Designing a minibinder for a DUF3421 domain-containing protein

A tryptophan lies midway along the site considered here, on a strand flanked by loops in a DUF3421 domain-containing protein from Digenea. Every structure and binding outcome described below is computed, not measured.

Target sequence: MFHPHQPQYPPQYPPQHQPQFQASAREVCLSWLPVFPNTSPPSNAIEAQSGIYVIRGREGRDVLPGKWTMRNGCGQIPFDGREKVVNSFEVLCNTSLFQNRQPCTWIPGSGGQVPPNAIQGGITETGEPLYIARGMVNNEWCVGKVHPSHGVAYFPWNGGEHNLRQYEVLCFTA

Starting binder, 76 residues: MDKNDRDYFILDISFEDFDDLLEAYKKGDKEKFREKIFRILLSQIENKEEPEKLLDHQIEIIEKIFKKYEEQIKKQ

Predicted complex (target, then binder):
Amino acid sequence: MFHPHQPQYPPQYPPQHQPQFQASAREVCLSWLPVFPNTSPPSNAIEAQSGIYVIRGREGRDVLPGKWTMRNGCGQIPFDGREKVVNSFEVLCNTSLFQNRQPCTWIPGSGGQVPPNAIQGGITETGEPLYIARGMVNNEWCVGKVHPSHGVAYFPWNGGEHNLRQYEVLCFTA
Amino acid sequence: MDKNDRDYFILDISFEDFDDLLEAYKKGDKEKFREKIFRILLSQIENKEEPEKLLDHQIEIIEKIFKKYEEQIKKQ
């Protein structure tokens, strides 16, 4: 049923109406891509800072935003007071139509709150949405989770889970 | 910022789907690769008037990712 070459036929000349570009459109702008052992980040992976990538990993029924750093060479998520190493995780990549376009940006947030258009990067086992945060922990940029009901963002760093009341949240570009 | 009601979303590619795509890509099976991406898109994206337009763009982007990924895997 699907015709993969149909968009390549000559431009159609429909009756002139107000431009179709006014119609609502859906666009895939980002993708969670699996990371396999012994691979490096794709060139279009989203960075919180140079060499620090946005990932998500699982711990039981929790899906948790975290970091993949070239310095450490592994994925790490904040869970239950600890920085948990993950060997199976997904990296967030820019798969928007125009690669020079910024599909997302970092916006300040605080107190467990997130800006409009915040990207949900995870979910707790009880169904609470988790958002993607970046912040400075002991002079290092980290990626972690905003936990709204806890009023903070949590970050994996040096074996621990650190919290910040002020952080930046990854949001769709408005 | 422009408030033109454009919906943006994130595509989730599972490990199983990624393996299927990588295998099709390695074999040069463009039809299977395209069909798999189309199935993923339809399962995660509400129907729109021009689904073929969305598919062609996503295939091009994902193929570029897989090209680089395949070269990493070949260096064993």

Binder residues 8 to 13 form a strand that pairs, through backbone hydrogen bonds, with the target strand carrying that tryptophan, Trp32. The binder's second helix lies against target Pro34 and Phe36, while its fourth helix reaches the loops around target Ser40 and Thr95. Each mutant is made from, and compared with, the best binder so far, called the parent.

Mutant 1. F9I alters binder Phe9, a strand residue resting on target Arg26, Glu27 and Val28, and I61T alters Ile61, which meets target Thr95 from the fourth helix. The pair is predicted to diminish binding. Both new residues keep those partners in a shifted pose. Smaller side chains may fill the interface less well, but neither mutation can be singled out.

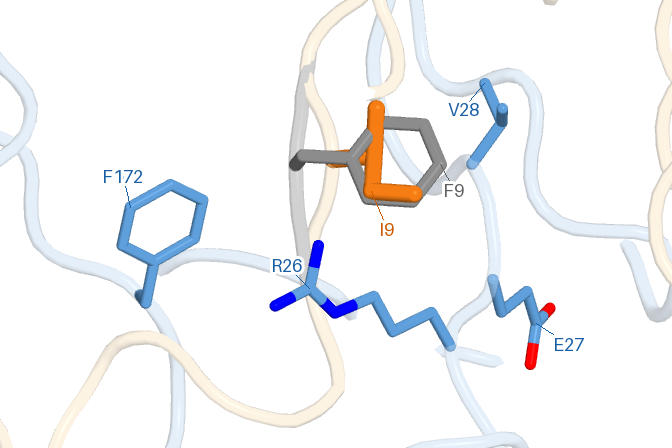
F9I beside target Arg26, Glu27 and Val28, with the old side chain gray, the new one orange and target residues blue. Here and below, any dashes link polar atoms that lie close in one sampled model; the text follows the consensus of the predictions, so the two can differ.

Mutant 2. D7M replaces binder Asp7, a first-helix residue salt-bridged to target Arg26, and I10D replaces Ile10, which nestles among target Leu30, Ser31, Trp32, Leu92 and Phe172. Predicted binding is greatly diminished, and no reliable complex emerges. Burying a carboxylate in so hydrophobic a patch is probably costly, and the missing salt bridge may contribute.

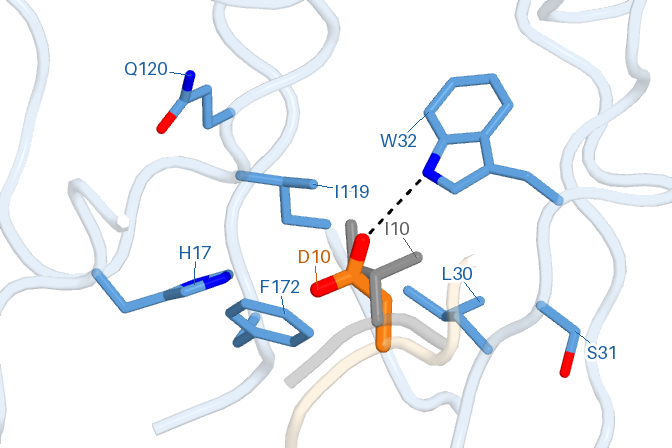
I10D with target Leu30, Trp32 and Phe172.

Mutant 3. D7E and I10F change the same binder residues, facing target Arg26 and the hydrophobic patch, while Q72H changes Gln72, a fourth-helix hydrogen-bond partner of target Ser40. Together they are predicted to diminish binding sharply. The binder cannot be placed with confidence, so it is only a guess that phenylalanine crowds the paired strands.

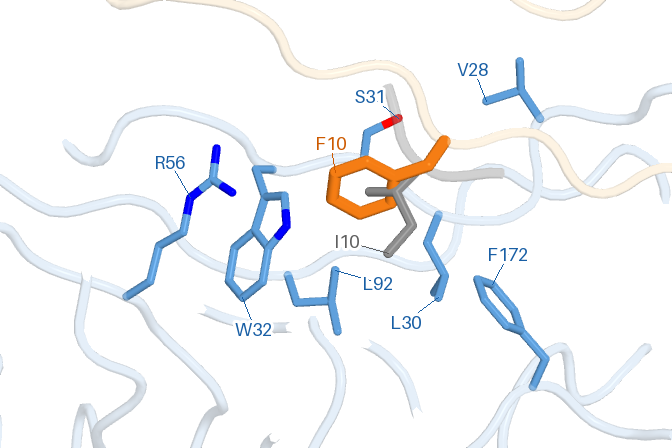
I10F overlaid on the parent's pose, near target Leu30, Trp32, Leu92 and Phe172.

Mutant 4. D12H swaps the binder strand's Asp12, which forms a salt bridge with target Arg56, and I45L swaps loop residue Ile45, which grazes target Arg26 and Val28. Predicted binding is essentially unchanged, so the parent stays. His12 hydrogen-bonds to target Glu90, and Leu45 has no lasting contact. The new bond, with fresh helix packing on target Phe89, Leu33 and Pro42, may offset the lost ion pair.

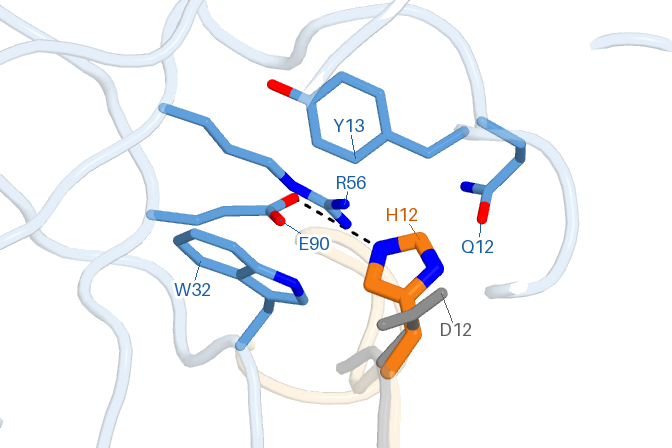
D12H with target Trp32, Arg56 and Glu90, the parent overlaid on the new pose.

Mutant 5. Y8I, I10W and E46T come together. Binder Tyr8 touches target Glu27, Cys29, Arg101 and Phe172, Ile10 occupies the hydrophobic patch, and loop residue Glu46 pairs with target Arg26. The combination is predicted to diminish binding severely, leaving no dependable pose. Tryptophan may be too bulky at position 10, although the other mutations also remove interacting groups.

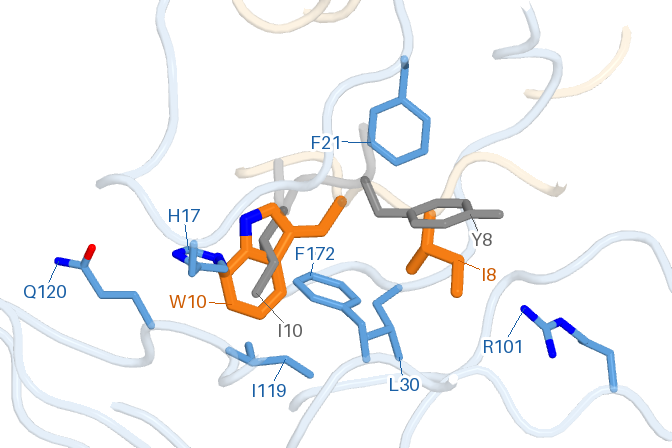
I10W and Y8I near target Leu30, Arg101 and Phe172.

Mutant 6. D5Y changes binder Asp5, whose backbone hydrogen-bonds to target Ser24 from the first helix, and E52D shortens a fourth-helix residue with no regular target partner. The prediction is for little change in binding, and neither mutation is kept. Tyr5 only brushes target Asn117, Asp52 stays unengaged, and binder Phe9 slips off target Arg26. These peripheral side chains seem to matter little.

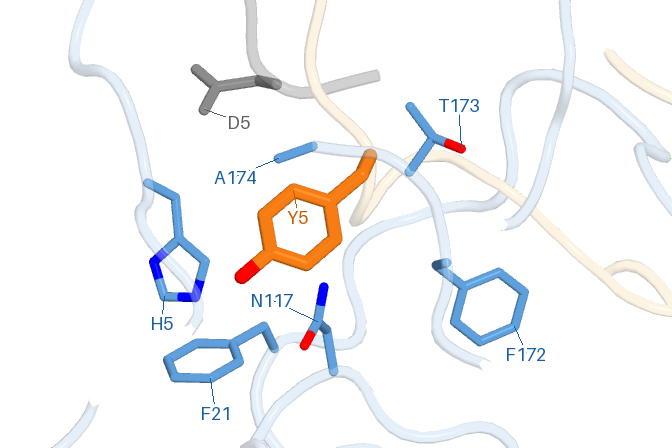
D5Y near target Asn117 and Phe172, the parent overlaid on the new pose.

Mutant 7. L11D replaces binder Leu11, which lies on target Ser31 and makes backbone bonds to Leu30 and Trp32, while E46Y replaces the glutamate paired with target Arg26. Modelled binding diminishes steeply, with no trustworthy arrangement of the chains. Aspartate is a poor strand former and may undermine the pairing, though its effect cannot be separated from that of E46Y.

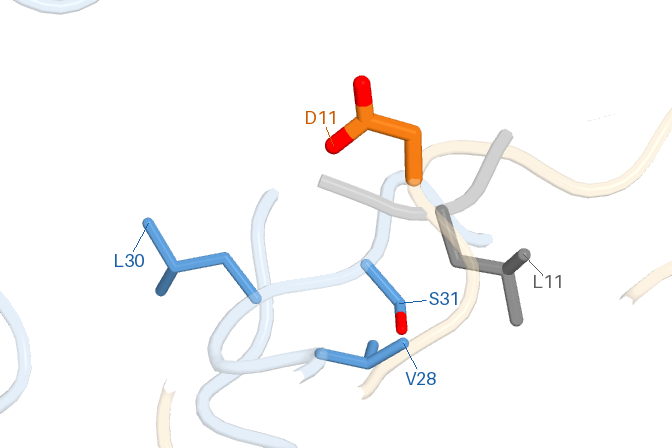
L11D overlaid on the parent's pose, beside target Val28, Leu30 and Ser31.

Mutant 8. D7M and E46M change both binder acids paired with target Arg26, and F18M changes a second-helix residue lying on target Pro34 and Phe36. These mutations are predicted to diminish binding. Met7 contacts target Phe21 and Arg26, Met18 adds target Leu33, and Met46 disengages. Binder Glu49 takes up a salt bridge to Arg26, perhaps an incomplete replacement. That a pose survives with D7M suggests I10D is the greater problem in mutant 2.

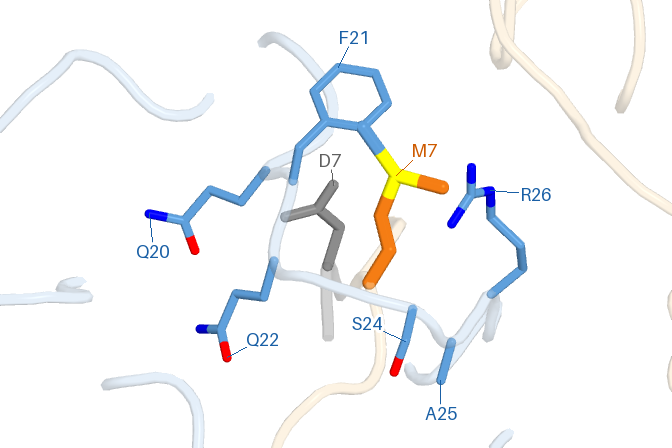
D7M with target Phe21, Ala25 and Arg26.

Mutant 9. I62L alters binder Ile62, a fourth-helix residue with no persistent target contact. This single mutation is predicted to boost binding, and the mutant becomes the parent. Leu62 gains no steady partner here, and binder Ile65 leaves target Asn44, so the contacts do not explain the gain. Leucine's greater preference for helices is one possibility.

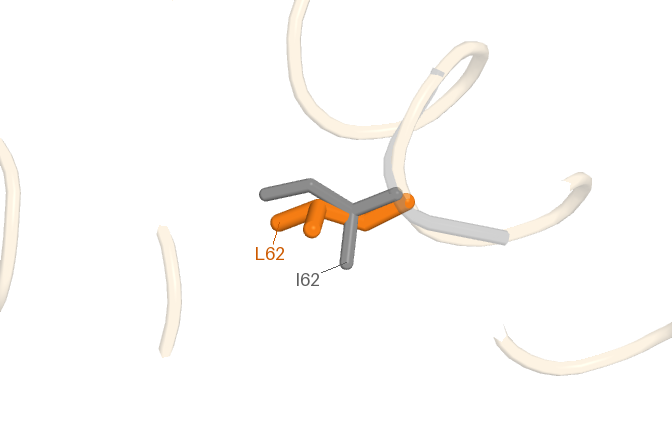
I62L, with no target residue near enough to be drawn.

Mutant 10. L11Y exchanges the binder strand leucine lying on target Ser31, and E50L exchanges a loop glutamate that has no stable target contact. Predicted binding gets a boost, and both mutations are carried forward. Tyr11 retains the backbone pairing, adds packing against target Cys29 and hydrogen-bonds to Ser31. As the pose shifts, binder Tyr8 trades target Cys29 and Arg101 for Val28. The ring and hydroxyl of Tyr11 plausibly suit this partly polar surface, though E50L may contribute.

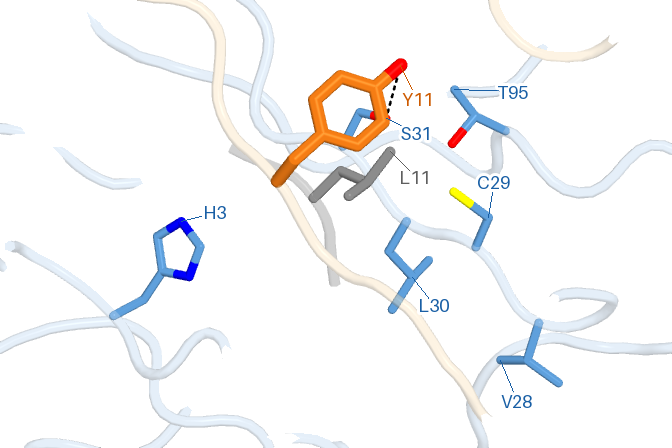
L11Y with target Cys29, Leu30 and Ser31.

Mutant 11. D19E lengthens binder Asp19, which just reaches target Phe36 from the second helix. Binding is predicted to stay level, and the parent is retained. Glu19 now rests on Phe36, and binder Gln72 on target Ser40, but this extra packing apparently adds little.

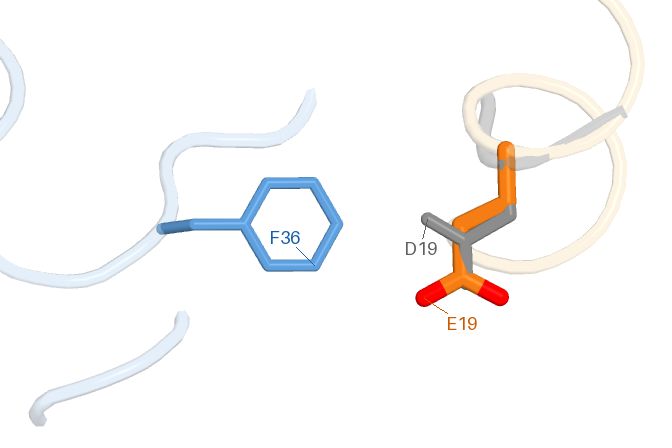
D19E beside target Phe36.

Mutant 12. M1N, Y8N and I10A alter binder Met1, which touches target Ala174, Tyr8, which covers target Val28 and Phe172, and Ile10, which meets target Leu30, Trp32 and Phe172. The set is predicted to diminish binding greatly. Asn1 loses contact, Asn8 lies against target Cys29 and Phe172, and Ala10 reaches only Leu30. Binder Tyr11 also loses its hydrogen bond to target Ser31. The smaller residues probably leave the hydrophobic patch underfilled.

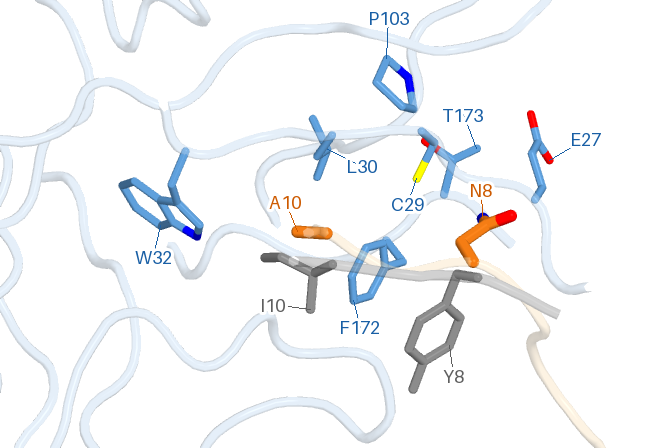
Y8N and I10A with target Cys29, Leu30, Trp32 and Phe172.

Mutant 13. Y8R and I10V alter the same two binder residues around target Phe172, and I13V trims Ile13, which touches target Leu33 at the end of the paired strands. The three are predicted to boost binding, giving a new parent. Arg8 keeps the tyrosine's contacts and adds a hydrogen bond to target Asn117. Val10 holds target Leu30 and Phe172 but releases Trp32, while Val13 keeps its partners. Arginine may help by packing with its stem and bonding with its tip, and valine suits strands, but no mutation is isolated.

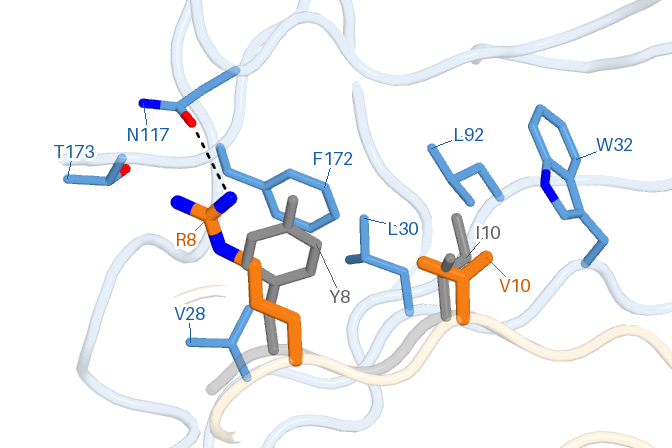
Y8R and I10V with target Val28, Leu30, Asn117 and Phe172.

Mutant 14. I61N puts an amide in place of the binder isoleucine resting on target Thr95. On its own, it is predicted to diminish binding. Asn61 still touches Thr95, but the pose moves, and binder Arg8, Phe9 and Ile45 all lose contacts with target Arg26. As threonine here also accompanies a decline in mutant 1, a nonpolar side chain probably seats this helix better.

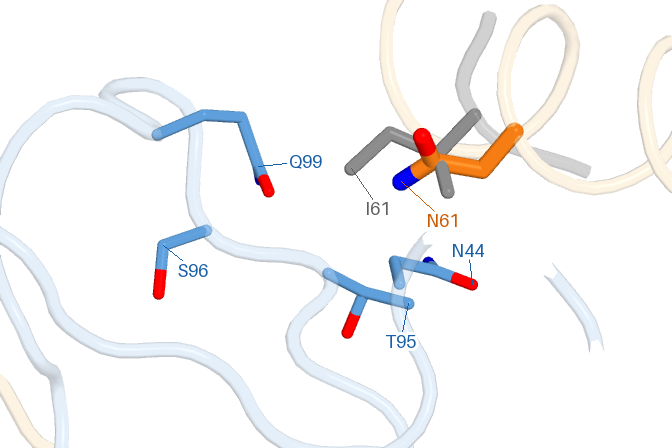
I61N with target Asn44, Thr95 and Ser96.

Mutant 15. Y11L reverts binder Tyr11, which engages target Cys29 and Ser31, and I61N again replaces the isoleucine on target Thr95. Here predicted binding is greatly diminished. Leu11 touches target Val28 and Ser31 but lacks the Cys29 contact and the side-chain hydrogen bond, while Asn61 gains a bond to the Thr95 backbone. The drop exceeds that for I61N alone, supporting a contribution from the tyrosine itself.

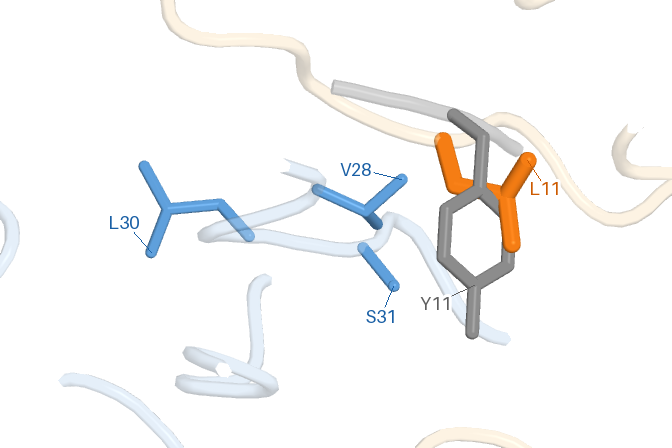
Y11L with target Val28, Leu30 and Ser31, the parent overlaid on the new pose.

The best design is mutant 13, which carries Y8R, I10V, L11Y, I13V, E50L and I62L. It is predicted to bind far better than the starting binder, with a confidently modelled interface.

Final sequence: MDKNDRDRFVYDVSFEDFDDLLEAYKKGDKEKFREKIFRILLSQIENKELPEKLLDHQIEILEKIFKKYEEQIKKQ

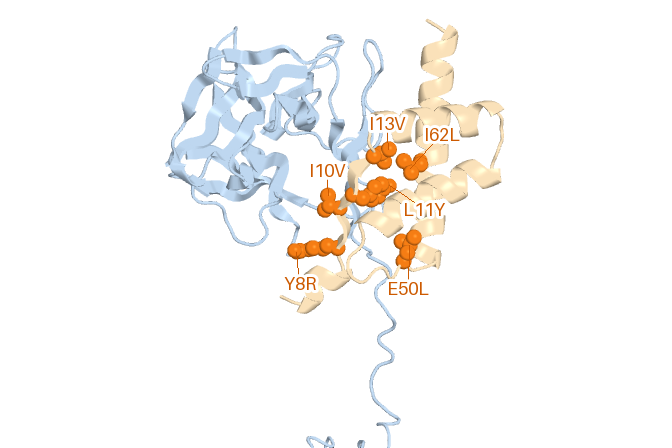
The final complex, with the target pale blue, the binder pale orange and side chains that differ from the start as orange spheres.

The predictions favor a binder strand paired with target Val28 through Trp32. Binder position 10 appears to need a medium, branched hydrophobic residue, valine or isoleucine, against target Leu30 and Phe172. Tyrosine is preferred at position 11, where it both packs and hydrogen-bonds to target Ser31. Position 8 suits a long side chain, arginine or tyrosine, across target Val28 and Phe172.

Around that strand, the favored design keeps binder Phe15 and Phe18 on target Pro34, and nonpolar Ile61 on target Thr95. Leucine is preferred at binder position 62, which touches target Leu33 in the final model. The clearest thing to avoid is asparagine at position 61. Mutants with several changes also argue against aspartate at position 11, and against acidic, aromatic or very small side chains at position 10.